# Designing a minibinder against a Streptomyces TfoX/Sxy family protein

A phenylalanine on a loop of the target, a TfoX/Sxy family protein from Streptomyces, marks the site where a 76-residue minibinder sits. Nearby lie a second phenylalanine and several lysines. All structures and binding effects described here are predicted by computation, not measured by experiment.

Target sequence: MTPDELFDRVADKLTPLEVSTGKLFGKRALKVHGKAFACLKGDYLAFKLGEGTPAHTKALALPGSELFDASGKNQPFKDWVAVPQTHADQWLRLSKTALKTLTP

Starting binder: QNLFKFFGAGSPLFRRLYELMMDIFADPDGDPDDEDEFEMLVEWYRDESGGPVSKDTKEIIREMYREAYREAKKKQ

Predicted complex (target, then binder):
């Protein structure tokens, strides 16, 4: 299954939570009320989990995960964790976690 | 051309930020008024600078963001 198909499946399951698809830095993203919380780059789905949170630490510990390096030139956005497709079974859960961080 | 206005005296971090923007925007089909993108770039700068981002600095970053987006669109 392609990264785009896996992304589509996650997005479809999140529709009841008012999540829509959009773009962030020209990449497909999951958004709620105009705010992006997940971003697809290649075969990674990156999640806005917040540096220093337990969710961020746990996601970063998944093998092959890394801070979200949108440019590919080692200048990552530290609040975001990119999780490889090998853990796509965790993508829905991680998306819901990231979604909850956007509640003020 | 307009890049020089962002690289004034003593700001090599602005140069790194602009290069990041140009690398990210190299092939984008995005929204140049995306506040989410802008705020992520401000947070990146804050993390790298190690201190608070002043109002004046935030205004410079916004100008850089708009200029980088215009430059990326020219190359499409």
């Amino acid at each position: 299954m392609t990264p785009d198909e896996l992304f589509d499946r996650v997005a479809d399951k999140l529709t009841p939570l008012e999540v829509s698809t959009g773009k962030l830095f020209g990449k497909r993203a999951l958004k709620v009320h105009g705010k992006a919380f997940a971003c697809l780059k290649g075969d990674y789905l990156a999640f806005k989990l917040g540096e220093g949170t337990p969710a961020h630490t746990k996601a970063l510990a998944l093998p092959g995960s890394e801070l979200f390096d949108a440019s590919g030139k080692n200048q990552p956005f530290k609040d975001w964790v990119a999780v490889p497709q090998t853990h796509a079974d965790q993508w829905l859960r991680l998306s819901k976690t990231a979604l909850k961080t956007l509640t003020p | 051309q307009n890049l020089f206005k962002f690289f004034g005296a003593g700001s090599p971090l602005f140069r790194r930020l602009y290069e990041l923007m140009m690398d990210i925007f190299a092939d984008p089909d995005g929204d140049p008024d995306d506040e989410d993108e802008f705020e992520m770039l401000v947070e990146w700068y804050r993390d790298e600078s190690g201190g608070p981002v002043s109002k004046d600095t935030k205004e410079i970053i916004r100008e850089m963001y708009r200029e980088a987006y215009r430059e990326a669109k020219k190359k499409q």

The binder presents its second and third helices to target Phe25 and Phe77. Each mutant is made from the baseline, the best design so far, and compared with it. Residues belong to the binder unless identified as the target's.

## Alanine in place of Glu63

Glu63, in helix 4, has no lasting contact with the target. Does its charge matter?

Predicted binding is unchanged. Alanine also stays clear of the target, and the baseline stands.

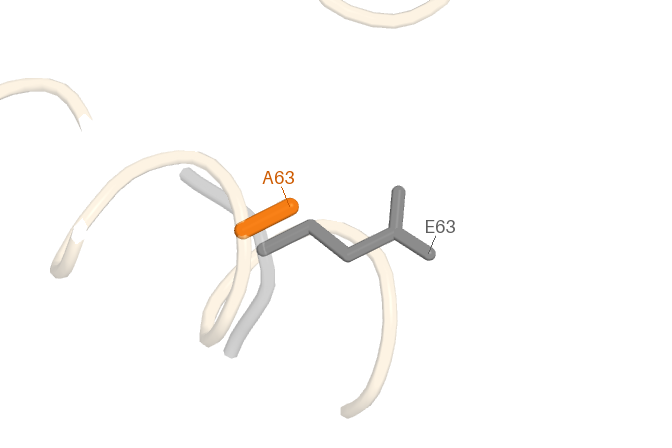
Alanine (orange) in place of Glu63 (gray), with no target residue (blue elsewhere) near enough to draw. Here and below, any dashes link polar atoms that lie close in one sampled model; a bond that most other predictions lack is treated as absent in the text.

## Valine in place of Ile24, leucine in place of Glu37

Ile24 in helix 2 rests against target Phe25, Ala70, Ser71 and Phe77. Glu37 in helix 3 touches target Leu24 and Phe25, hydrogen bonding to the latter's backbone. What follows when both change?

The mutant ranks lower. Valine reaches only target Phe25, while leucine keeps the packing but cannot form the hydrogen bond. Either loss could be responsible.

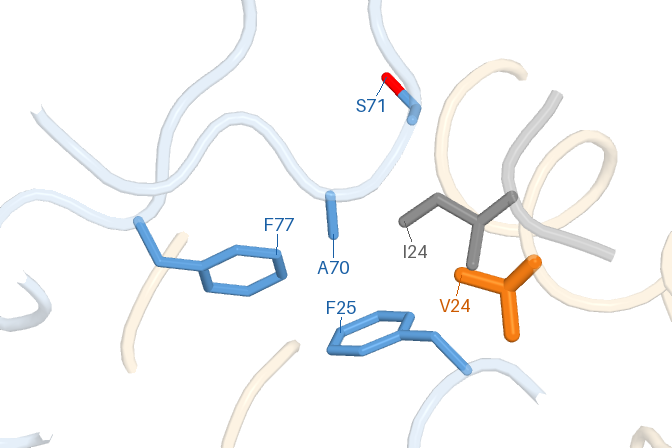
Valine in place of Ile24, with target Phe25, Ala70, Ser71 and Phe77.

## Glutamate in place of Asp23, glycine in place of Pro28, lysine in place of Glu37

Asp23 in helix 2 forms a salt bridge with target Lys73, loop residue Pro28 has no regular partner, and Glu37 bonds to the target backbone. How does this combination fare?

Predicted binding is greatly reduced. The salt bridge and the backbone bond both disappear. A new lysine may also be unwelcome at a lysine-rich site, though no mutation is isolated here.

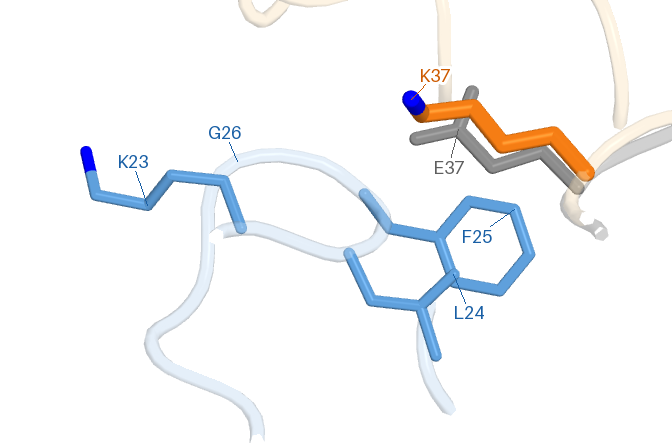
Lysine in place of Glu37, with target Lys23, Leu24, Phe25 and Gly26.

## Aspartate in place of Gly30, isoleucine in place of Met40

Loop residue Gly30 grazes target Gly26, and Met40 in helix 3 lies against target Leu24, Phe25, Phe77 and Trp80. What do an added carboxylate and a branched side chain do?

Predicted binding is improved, and this mutant becomes the baseline. Asp30 touches target Phe25 and hydrogen bonds to the backbone of target Gly26. Ile40 keeps methionine's partners except target Trp80, and Leu20 now reaches target Phe77. The new bond or a snugger hydrophobic fit could explain the gain.

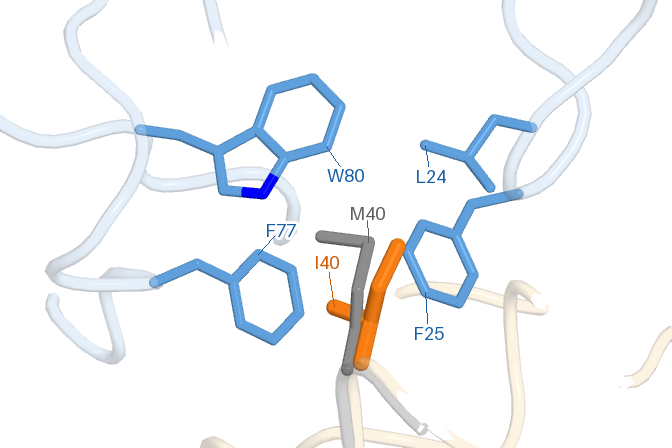
Isoleucine in place of Met40, with target Leu24, Phe25, Phe77 and Trp80.

## Leucine in place of Phe25, histidine in place of Leu41

The binder's own Phe25, in a loop, meets target Phe25, while Leu41 in helix 3 touches both target phenylalanines. How does the site respond?

This mutant is expected to be a much weaker binder. It cannot be placed reliably on the target, so its contacts are unknown. A polar histidine in a hydrophobic patch is a plausible cause, but the leucine may contribute.

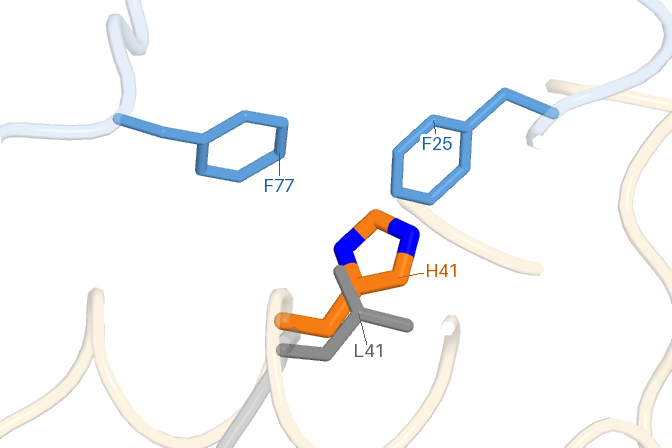
Histidine in place of Leu41, with target Phe25 and Phe77.

## Glutamate in place of Ala26

Ala26 sits in a loop without a consistent target partner. Does a longer, acidic side chain make a difference?

The mutant ranks about level and is not kept. Glutamate only brushes target Phe25 and Lys27, probably too lightly to matter.

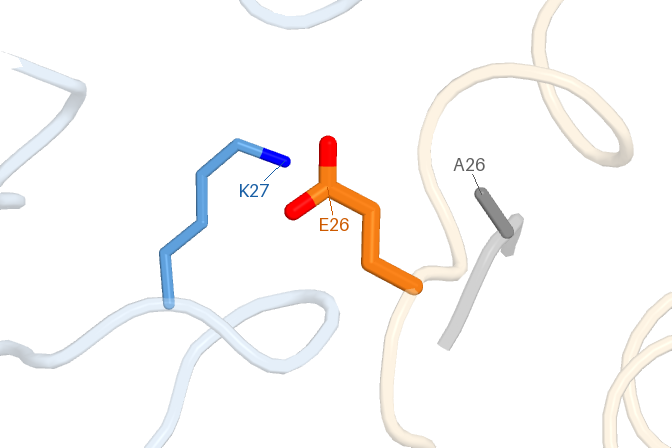
Glutamate in place of Ala26, with target Lys27.

## Proline in place of Asp34, aspartate in place of Glu43

In this baseline, loop residue Asp34 skims target Lys23 and Lys31, and Glu43 in helix 3 lies near the like charge of target Asp79. Which way does the ranking move?

It hardly moves, so the baseline stays. Pro34 falls out of contact and Asp43 remains near target Asp79. New salt bridges, Asp33 to target Lys31 and Glu39 to target Lys35, may offset the loss of Asp30's hydrogen bond.

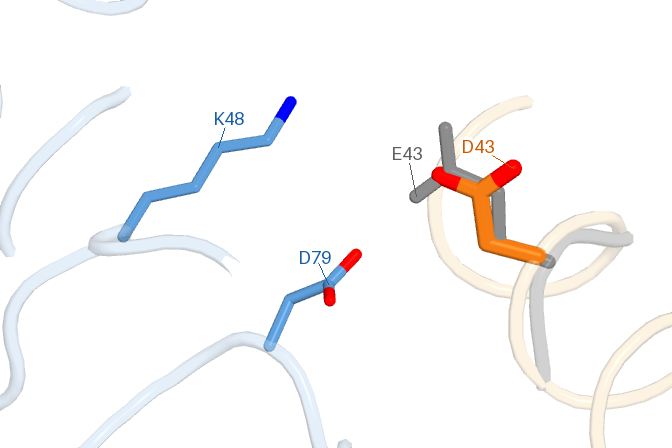
Aspartate in place of Glu43, with target Lys48 and Asp79.

## Glycine in place of Leu20, leucine in place of Asp36

Leu20 in helix 2 contacts target Gln75 and Phe77. Asp36 in helix 3 leans on target Lys35 and bonds to the backbone of target Ala36. What comes of removing one leucine and adding another?

Predicted binding is sharply reduced. Gly20 only grazes the target, and Leu36 touches target Lys35 and Ala36 without the hydrogen bond. Lost packing, the missing bond and glycine's tendency to loosen helices may all contribute.

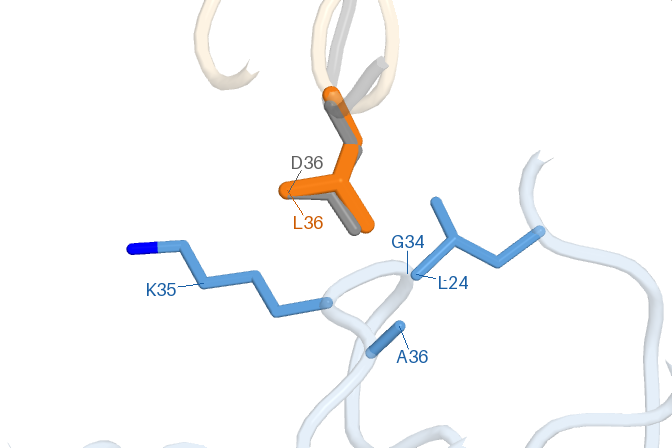
Leucine in place of Asp36, with target Leu24, Gly34, Lys35 and Ala36.

## Glutamate in place of Asp30, proline in place of Glu37, threonine in place of Ile40

Asp30 and Glu37 bond to the target backbone, and Ile40 covers target Leu24, Phe25 and Phe77. What is the net effect of replacing all three?

Predicted binding is essentially unchanged, and none is carried forward. Pro37 keeps the packing without the hydrogen bond, and Thr40 still meets both target phenylalanines. Glu30 bonds to the backbone of target Phe25 and Gly26, perhaps taking over Glu37's role.

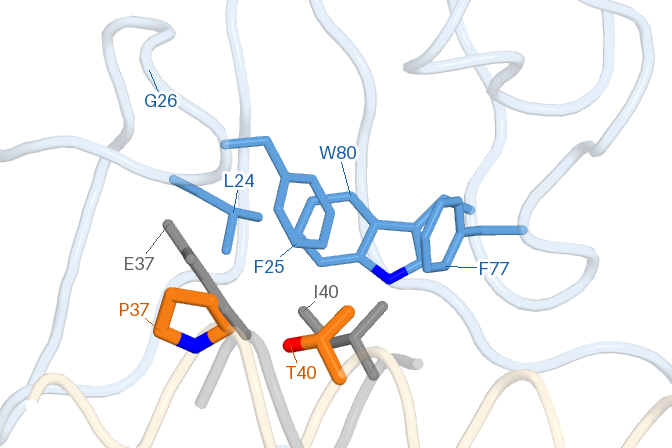
Threonine in place of Ile40 and proline in place of Glu37, with target Leu24, Phe25, Gly26, Phe77 and Trp80.

## Valine in place of Ile24, alanine in place of Leu41

Ile24 and Leu41 each touch both target phenylalanines. What happens when the two shrink?

The mutant ranks far lower. Val24 retains target Phe25, Ala70 and Ser71, but Ala41 loses steady contact altogether. Thinner packing around target Phe25 is a likely cause.

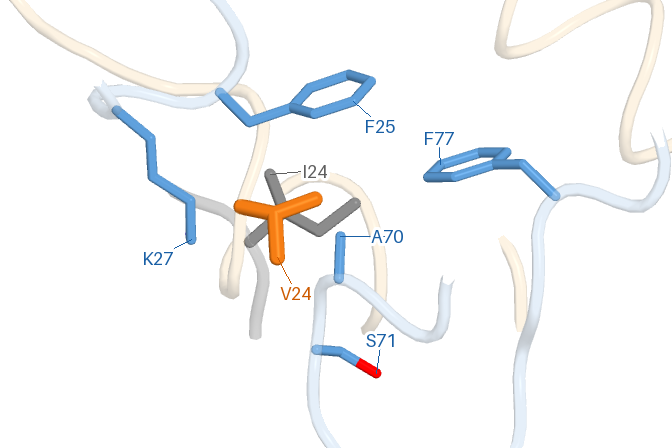
Valine in place of Ile24, with target Phe25, Lys27, Ala70, Ser71 and Phe77.

## Tyrosine in place of Leu20

Leu20 lies against target Gln75 and Phe77. How does an aromatic ring compare?

A much weaker binder is expected. Tyrosine keeps both partners and adds target Ser71, so the contacts do not explain the drop. Its bulk or its hydroxyl may be hard to accommodate.

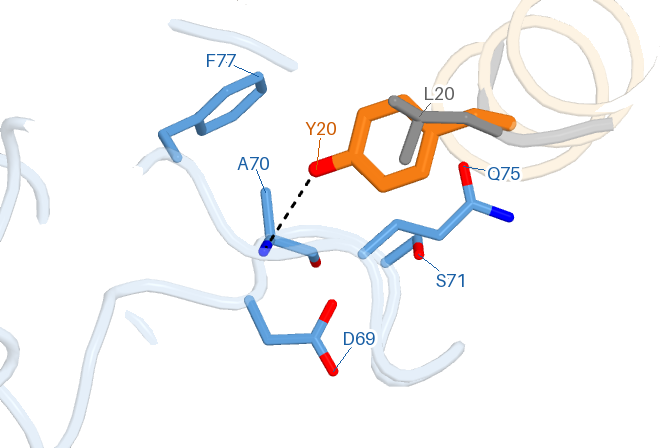
Tyrosine in place of Leu20, with target Ser71, Gln75 and Phe77.

## Alanine in place of Arg16, valine in place of Leu20, asparagine in place of Asp47

Arg16 in helix 2 hydrogen bonds to target Gln75, Leu20 touches target Gln75 and Phe77, and Asp47 in helix 3 sits near negatively charged target Glu51. Where does the balance fall?

Predicted binding is heavily reduced. Ala16 loses the bond, Val20 holds only target Gln75, and Asn47 brushes target Lys78. The losses along helix 2 seem to outweigh any relief from repulsion.

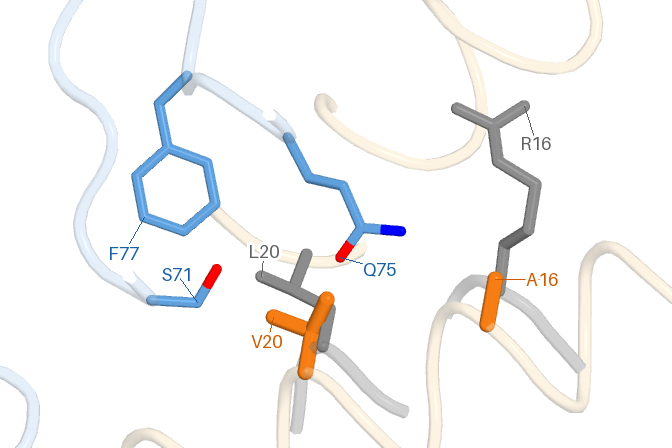
Valine in place of Leu20 and alanine in place of Arg16, with target Ser71, Gln75 and Phe77.

## Glycine in place of Asp27

Loop residue Asp27 makes glancing contact with target Gly26. Is its side chain needed?

Apparently not here: the ranking is about the same, and the baseline is retained. Gly27 has no stable contact, and Asp30's backbone bond vanishes at no evident cost.

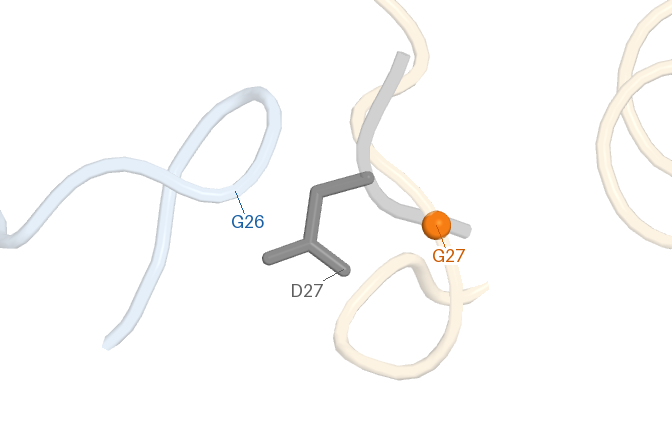
Glycine in place of Asp27, with target Gly26.

## Aspartate in place of Glu43

Glu43 lies near target Asp79. What does shortening it do on its own?

Predicted binding is unchanged, as is the baseline. The negative charges remain neighbors, so any repulsion probably persists.

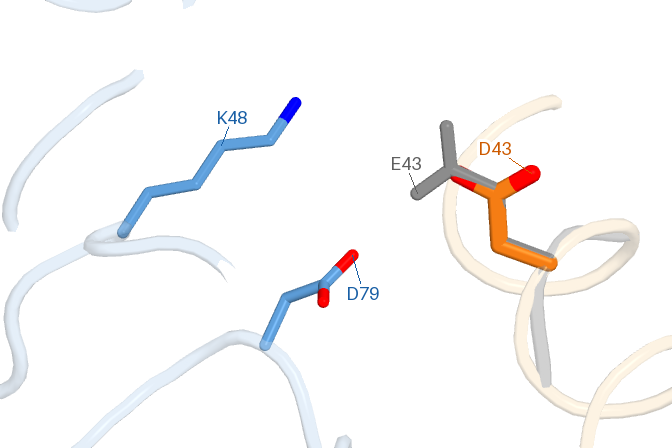
Aspartate in place of Glu43, with target Lys48 and Asp79.

## Leucine in place of Ile24

Ile24 contacts target Phe25, Ala70, Ser71 and Phe77. Does it matter where the side chain branches?

The mutant ranks higher and becomes the baseline. Leucine keeps the first three partners, while both it and Leu20 lose target Phe77, so the contacts alone do not account for the gain. Leucine may fit more comfortably or favor the helix more strongly.

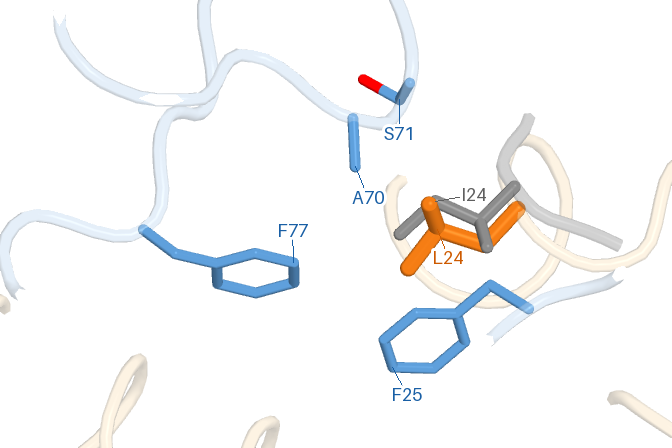
Leucine in place of Ile24, with target Phe25, Ala70, Ser71 and Phe77.

## Valine in place of Phe25, glutamate in place of Ala26, aspartate in place of Glu43

Binder Phe25 touches target Phe25, Ala26 has no regular partner, and Glu43 now pairs with target Lys48 while staying near target Asp79. How do these mutations act together?

Predicted binding is improved, and all three enter the baseline. Val25 leaves the interface and Asp43 loses the salt bridge, but Glu26 rests on target Gly26 and pairs with target Lys27. Asp30 and Glu39 gain salt bridges to target Lys23 and Lys35, respectively. Both acidic mutations made no difference singly on an earlier baseline, so Val25 or binder Leu24 may help the loop approach the lysines.

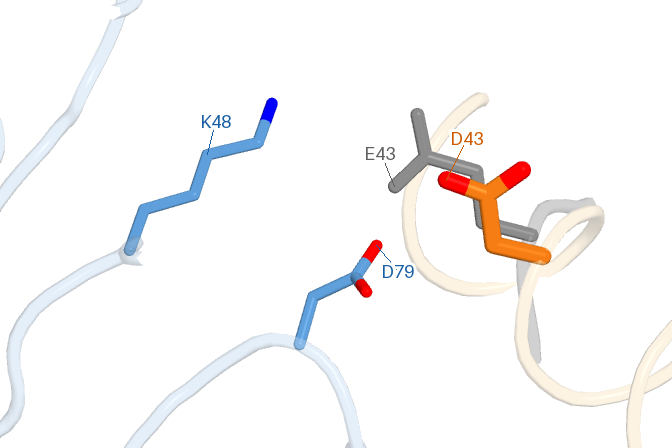
Aspartate in place of Glu43, with target Lys48 and Asp79.

## Alanine in place of Glu67

Glu67 in helix 4 makes no sustained target contact. What does trimming it do?

The mutant ranks alongside the baseline and is set aside. Alanine is likewise out of contact, which probably explains the tie.

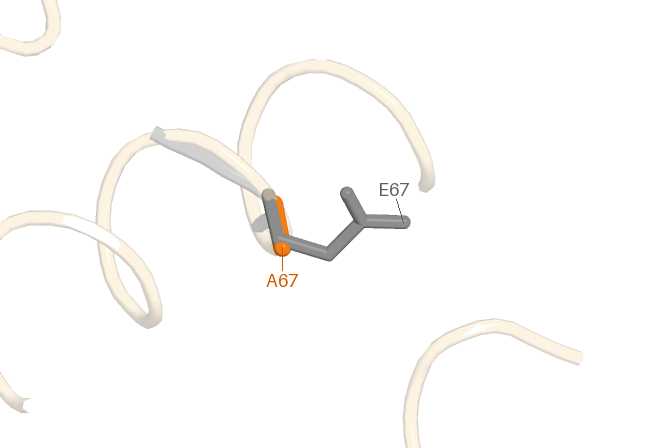
Alanine in place of Glu67, with no target residue near enough to draw.

## Alanine in place of Asn2 and of Glu63

Neither Asn2 in helix 1 nor Glu63 in helix 4 steadily touches the target. Does replacing both have an effect?

Predicted binding is reduced, and the baseline holds. Neither alanine engages the target, though Glu26 no longer rests on target Gly26. The earlier tie at position 63 casts suspicion on position 2, perhaps through the fold, but the contacts offer no direct explanation.

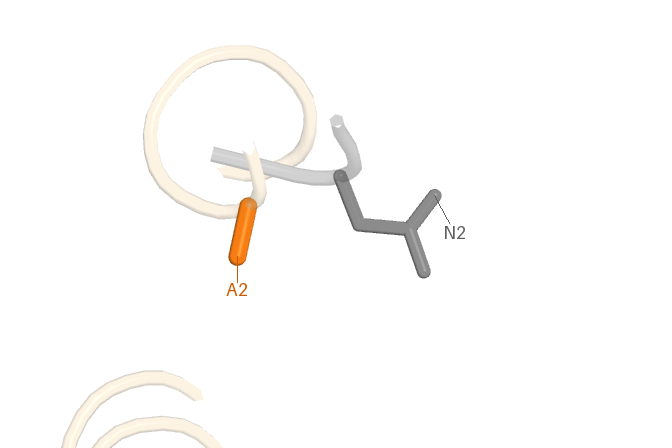
Alanine in place of Asn2, with no target residue near enough to draw.

## What this target wants from a binder

The best design carries Leu24, Val25, Glu26, Asp30, Ile40 and Asp43. It ranks far higher than the start, and its interface is predicted with confidence.

Final binder: QNLFKFFGAGSPLFRRLYELMMDLVEDPDDDPDDEDEFEILVDWYRDESGGPVSKDTKEIIREMYREAYREAKKKQ

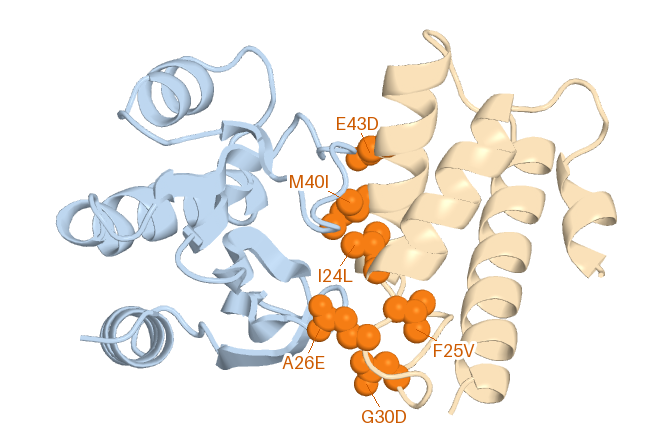
The final complex, with the target pale blue, the binder pale orange and side chains that differ from the start as orange spheres.

The predictions favor medium-sized aliphatic side chains around target Phe25: leucine at binder positions 24 and 41, and isoleucine at 40, which joins Trp44 against target Phe77. At position 20, beside target Gln75, they prefer leucine. Tyrosine ranks far lower there, as do the combinations containing glycine or valine.

Around this core, they favor acidic residues facing lysines. Asp23 pairs with target Lys73, Glu26 with target Lys27, Asp27 and Asp30 with target Lys23, and Glu39 with target Lys35. Asp36 and Glu37 hydrogen bond to the target backbone, and Arg16 to target Gln75.

Mostly on the evidence of combined mutations, the predictions argue against shrinking positions 20, 24 or 41, placing histidine at 41 or lysine at 37, and giving up the backbone bonds from 36 or 37 without a substitute. Trimming the glutamates at 63 and 67 brings no predicted gain.